# Mutating an antibody Fv against an XRE-family regulator

The target is an XRE-family DNA-binding transcriptional regulator from Paenibacillaceae.

Target sequence: MLIWMLRSLMADRGIWSGAELARLLEERAGYRLSAPSISALLTQQPRQMKADTLDALCTALDCTPGELWRHTPRGQAEGA

Starting Fv, numbered sequentially along each chain: VH: EVQLVESGGGLVQPGGSLRLSCAASGFTLSNSVVHWVRQAPGKGLEWVASILPGDGVTYYADSVKGRFTISADTSKNTAYLQMNSLRAEDTAVYYCARQSIFEPIFYWGQGTLVTVSS VL: DIQMTQSPSSLSASVGDRVTITCRASQSISSSLAWYQQKPGKAPKLLIYSASSLLSGVPSRFSGSRSGTDFTLTISSLQPEDFATYYCQQYGSRYITFGQGTKVEIK

All structures and outcomes here were predicted by computation, and none was measured.

## 1. VL S32D and Y91L

With VL S32D and Y91L, predicted affinity fell below the starting design's. S32 had hydrogen-bonded to target E20; aspartate formed a salt bridge with target R23 but put negative charge beside E20. Leucine gave up Y91's packing against E20 and its backbone hydrogen bond to target W16. Either mutation could have been responsible.

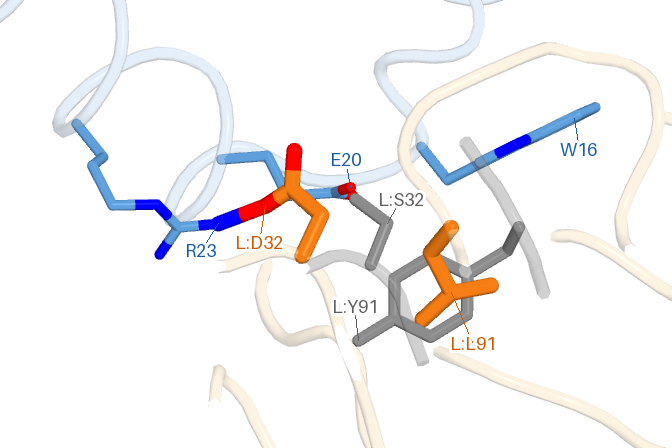
VL S32D and Y91L with target W16, E20 and R23, showing old side chains in gray, new ones in orange and target residues in blue. The close-ups each come from a single predicted structure, whose polar contacts are dashed; some don't hold up in repeat predictions, and the text doesn't count them.

## 2. VH L52N

VH L52N lowered predicted affinity sharply. Leucine, in CDR-H2, had rested against target R7, A11 and W16. The variant could not be placed reliably, but polar asparagine probably suited this largely nonpolar patch poorly.

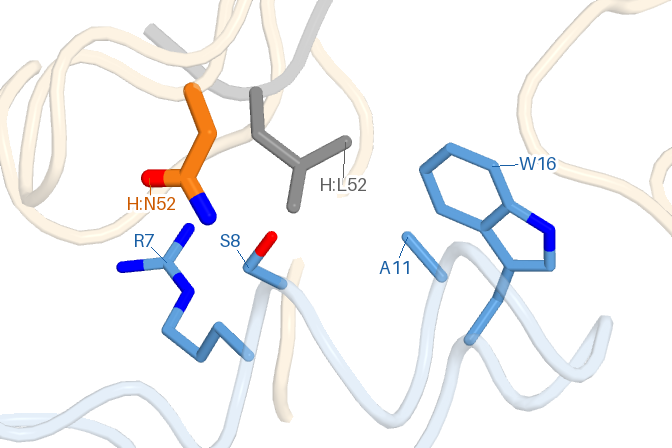
VH L52N with target R7, S8, A11 and W16.

## 3. VL S93G

Predicted affinity fell steeply with VL S93G. Serine's backbone had hydrogen-bonded to target W16, and the variant's binding geometry was uncertain. Glycine keeps those backbone atoms, so its flexibility may have loosened CDR-L3.

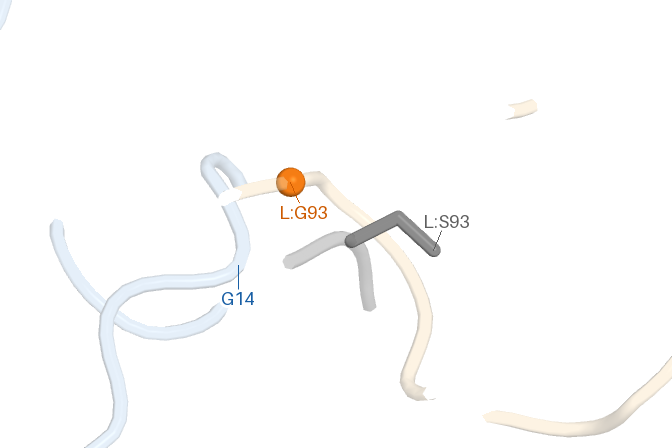
VL S93G near target G14.

## 4. VH F102Y and VL S32L

Pairing VH F102Y with VL S32L brought a large fall in predicted affinity. F102 had lain against target S39 and T43, with main-chain hydrogen bonds to G18 and A19. No dependable complex emerged. The added hydroxyl may have crowded that site, or leucine's inability to replace S32's hydrogen bond to target E20 may have mattered.

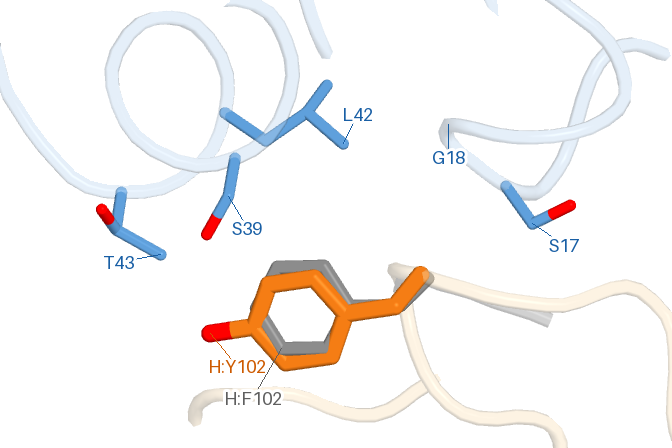
VH F102Y with target S17, G18, S39, L42 and T43.

## 5. VH Q99H and E103D

Predicted affinity rose with VH Q99H and E103D, making this variant the incumbent. Within CDR-H3, position 99 traded a hydrogen bond to target W16's backbone for packing against that residue, plausibly a good use of histidine's ring. Position 103 stayed peripheral. VL S30 gained a hydrogen bond to target E27, while VL S32 lost its bond to E20. Neither mutation was tested alone.

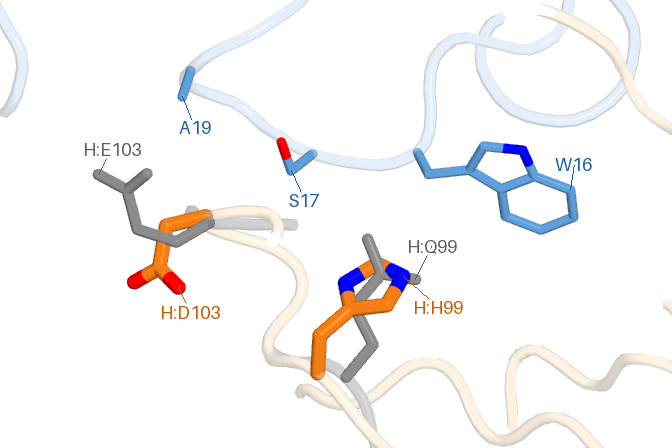
VH Q99H and E103D with target W16, S17 and A19.

## 6. VL R94T

VL R94T raised predicted affinity and was carried forward. Arginine had formed a salt bridge with target D12 in the starting design, but only grazed the target in the incumbent. Threonine hydrogen-bonded to the backbone of target A11, D12 and G14, suggesting that a short hydroxyl side chain fitted this helix end better.

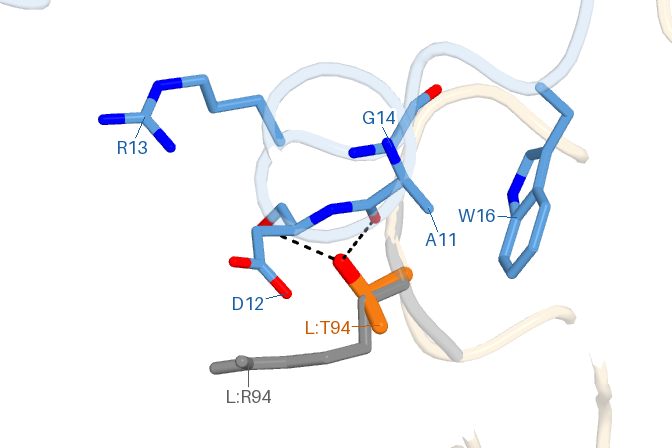
VL R94T with target A11, D12, R13, G14 and W16.

## 7. VL S50W

A large fall in predicted affinity followed VL S50W. The CDR-L2 serine had made little contact, whereas tryptophan pressed against target A19 and R23. However, VL S31's packing against R23 disappeared, as did a hydrogen bond that VL S32 had by then formed with it. The bulky ring apparently displaced more useful contacts than it supplied.

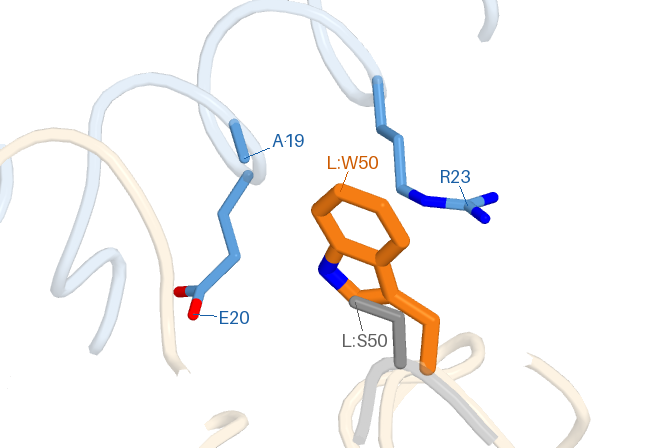
VL S50W with target A19, E20 and R23.

## 8. VH G54E

With VH G54E, predicted affinity rose, and the variant became the incumbent. Both glycine and glutamate only skirted target R7, so direct contacts did not explain the gain. Longer-range attraction to the arginine was one possibility.

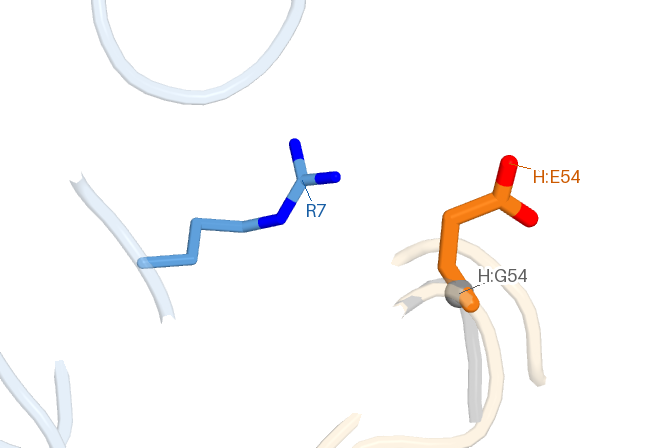
VH G54E near target R7.

## 9. VH F102V and VL I96E

VH F102V with VL I96E cut predicted affinity heavily. Valine preserved the main-chain hydrogen bonds and the contact with target S39, but no longer reached L42 or T43. Position 96 stayed marginal, though now charged near target W16. VH P104 also lost its packing against target E20, and VL S30 its bond to E27. Lost aromatic surface or the new charge could have accounted for the fall.

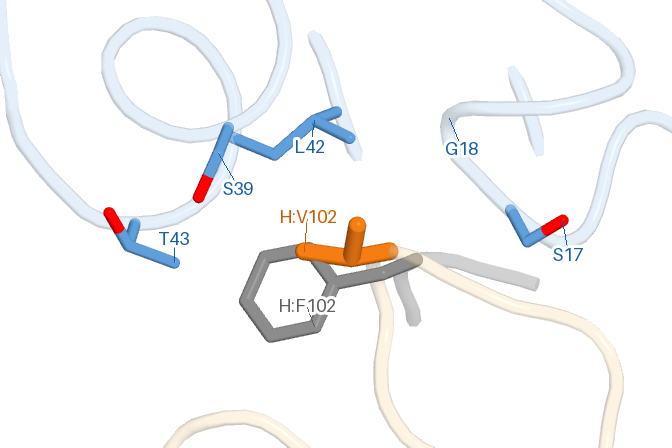
VH F102V with target S17, G18, S39, L42 and T43.

## 10. VH L52A

For VH L52A, predicted affinity fell far below the incumbent's. The complex was too uncertain to interpret, but alanine presumably could not span target R7, A11 and W16 as leucine had. Together with L52N, this suggested that both size and hydrophobicity mattered.

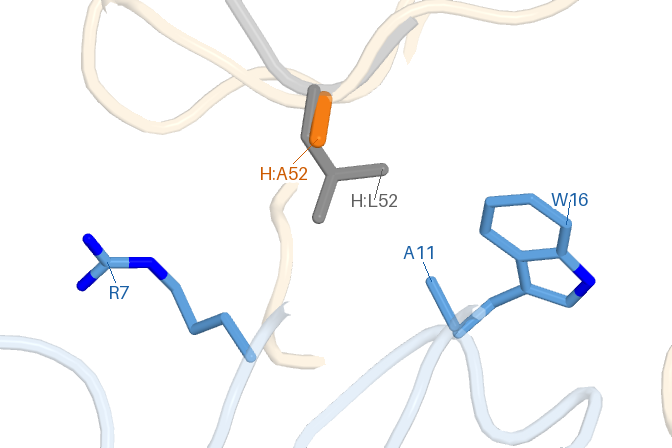
VH L52A with target R7, A11 and W16, the variant superimposed on the earlier design's pose.

## 11. VH P104A and VL Y91W

Combining VH P104A and VL Y91W sent predicted affinity sharply down. Tyrosine had contacted target E20; tryptophan packed against and hydrogen-bonded to both E20 and W16. Yet alanine gave up proline's packing against E20, and VL T94 lost its bond to target G14. Either a looser CDR-H3 or an oversized ring might have outweighed the added contacts.

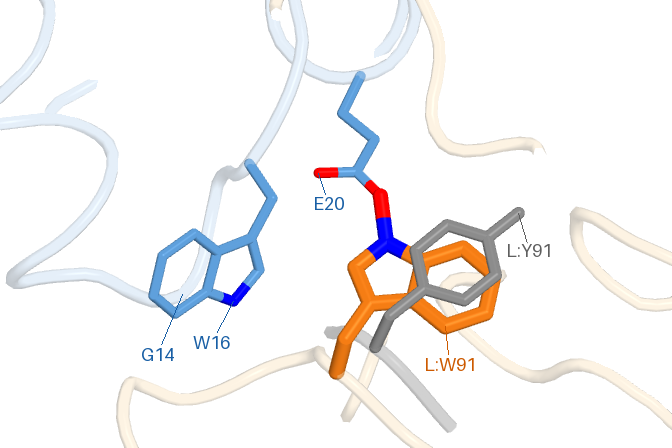
VL Y91W with target G14, W16 and E20.

## 12. VL S30H

Predicted affinity fell with VL S30H. Serine, in CDR-L1, had hydrogen-bonded to target R23 and E27, but histidine kept only the E27 bond. Packing of VL S31 against R23 and VH P104 against target E20 also went, suggesting that the larger residue disturbed the fit along this helix.

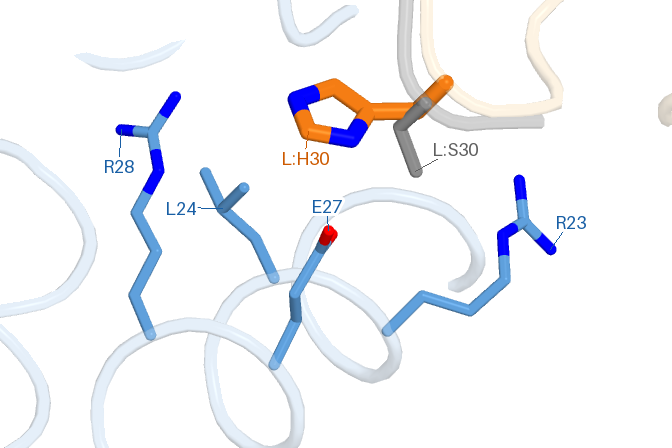
VL S30H with target R23, L24, E27 and R28.

## 13. VL Y91G

VL Y91G caused a steep fall in predicted affinity. Glycine abandoned tyrosine's contact with target E20 and merely brushed R13, G14 and I15. VH P104 lost E20 too, and VL S30 lost its bonds to target R23 and E27. Tyrosine probably helped seat the neighboring loops.

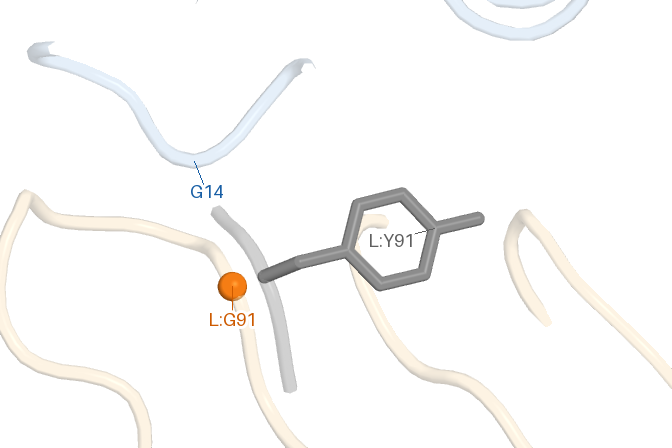
VL Y91G near target G14, with the old binder superimposed on the new pose.

## 14. VH S50T and L52R

With VH S50T and L52R, predicted affinity fell a long way. Threonine retained serine's contact with target W16. Arginine hydrogen-bonded to target R7's backbone, but brought like charges together and gave up A11 and W16. VH E54 gained a salt bridge to R7, while VH D55 lost its own and VH H35 lost contact with W16. L52R seemed the likelier cause, though it was not isolated.

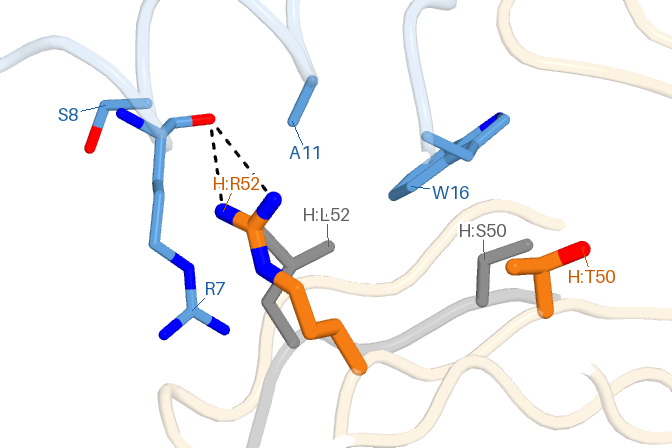
VH S50T and L52R with target R7, S8, A11 and W16.

## 15. VL T94W and I96Y

Predicted affinity fell markedly with VL T94W and I96Y. Tyrosine reached target W16, which isoleucine had hardly contacted. Tryptophan leaned against target D12 but forfeited threonine's hydrogen bonds to the target backbone, and VH P104 lost its packing against E20. The new aromatic contacts apparently failed to compensate.

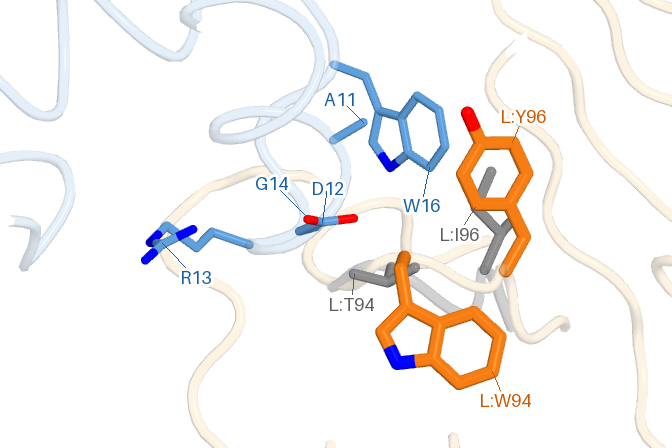
VL T94W and I96Y with target A11, D12, R13, G14 and W16.

## 16. VL S93Q

VL S93Q lowered predicted affinity. Its backbone hydrogen bond to target W16 survived, and VH E54 gained contact with target R7, but neighboring VL T94 lost its bond to target G14. Considering S93G as well, serine may have shaped the loop best, with neither glycine's freedom nor glutamine's bulk.

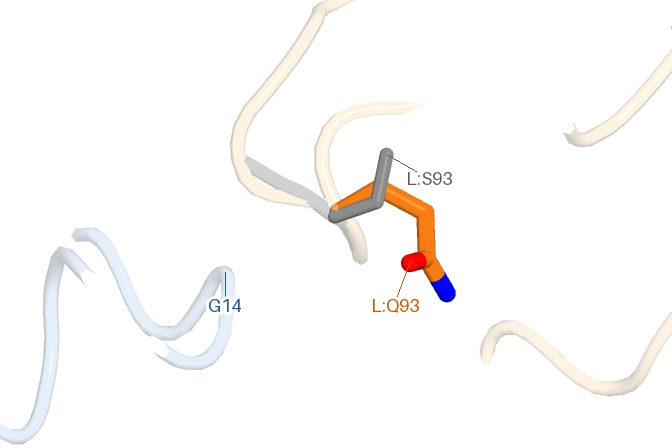
VL S93Q near target G14.

## 17. VH L52Y and Y59V

VH L52Y with Y59V produced a large fall in predicted affinity. Y52 kept leucine's contacts and added a hydrogen bond to target I15's backbone. V59 still touched target W16, but lost tyrosine's packing against A11 and D12 and its hydrogen bonds to D12. Elsewhere, VH V57 met target S8 and VL S32 regained E20, while VH D55, VH P104 and VL S31 lost packing. Losing Y59 was a plausible cause, as was crowding by Y52.

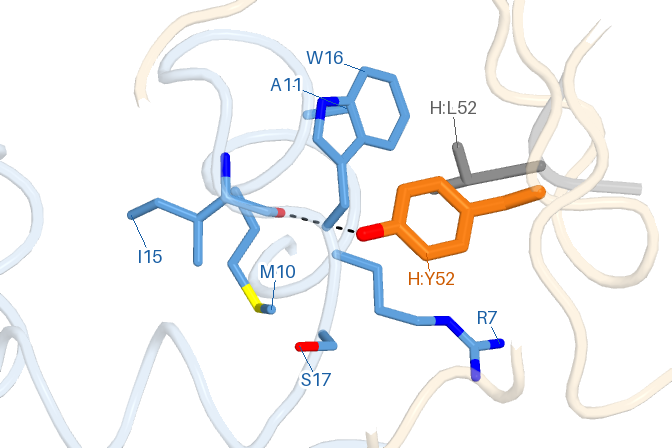
VH L52Y with target R7, M10, A11, I15, W16 and S17.

## What the predictions favor

The best design was variant 8, carrying VH G54E, Q99H and E103D and VL R94T. Its modelled interface was confident, and its predicted affinity was far above the starting design's.

Final sequence: VH: EVQLVESGGGLVQPGGSLRLSCAASGFTLSNSVVHWVRQAPGKGLEWVASILPEDGVTYYADSVKGRFTISADTSKNTAYLQMNSLRAEDTAVYYCARHSIFDPIFYWGQGTLVTVSS VL: DIQMTQSPSSLSASVGDRVTITCRASQSISSSLAWYQQKPGKAPKLLIYSASSLLSGVPSRFSGSRSGTDFTLTISSLQPEDFATYYCQQYGSTYITFGQGTKVEIK

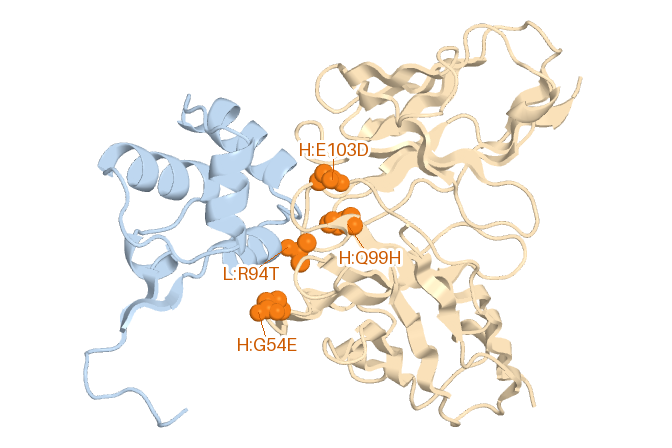
The final complex, with the target in pale blue, the binder in pale orange and side chains changed from the start as orange spheres.

The predictions favored enclosing target W16 with VH V33, H35, S50, L52, Y59 and H99. Position 52 appeared to need a medium-sized hydrophobic side chain, while Y59 offered both a ring and hydrogen bonds to target D12. Acidic VH D55 and E54 suited the surroundings of target R7. VH I101 and F102 supplied main-chain hydrogen bonds around target G18 and bulky nonpolar packing near L42, although F102 was only tested alongside other mutations.

On VL, the predictions favored small hydroxyl side chains: S93 and T94 beside the target's A11–W16 stretch, and S30 and S32 facing the helix bearing R23 and E27. VL Y91 and VH P104 covered target E20.

The predictions argued against glycine at VL 91 or 93, small or polar residues at VH 52, and added bulk at VL 30, 50 or 93. Like charges beside target R7 or E20 also looked unfavorable, though those were tested only in paired mutations.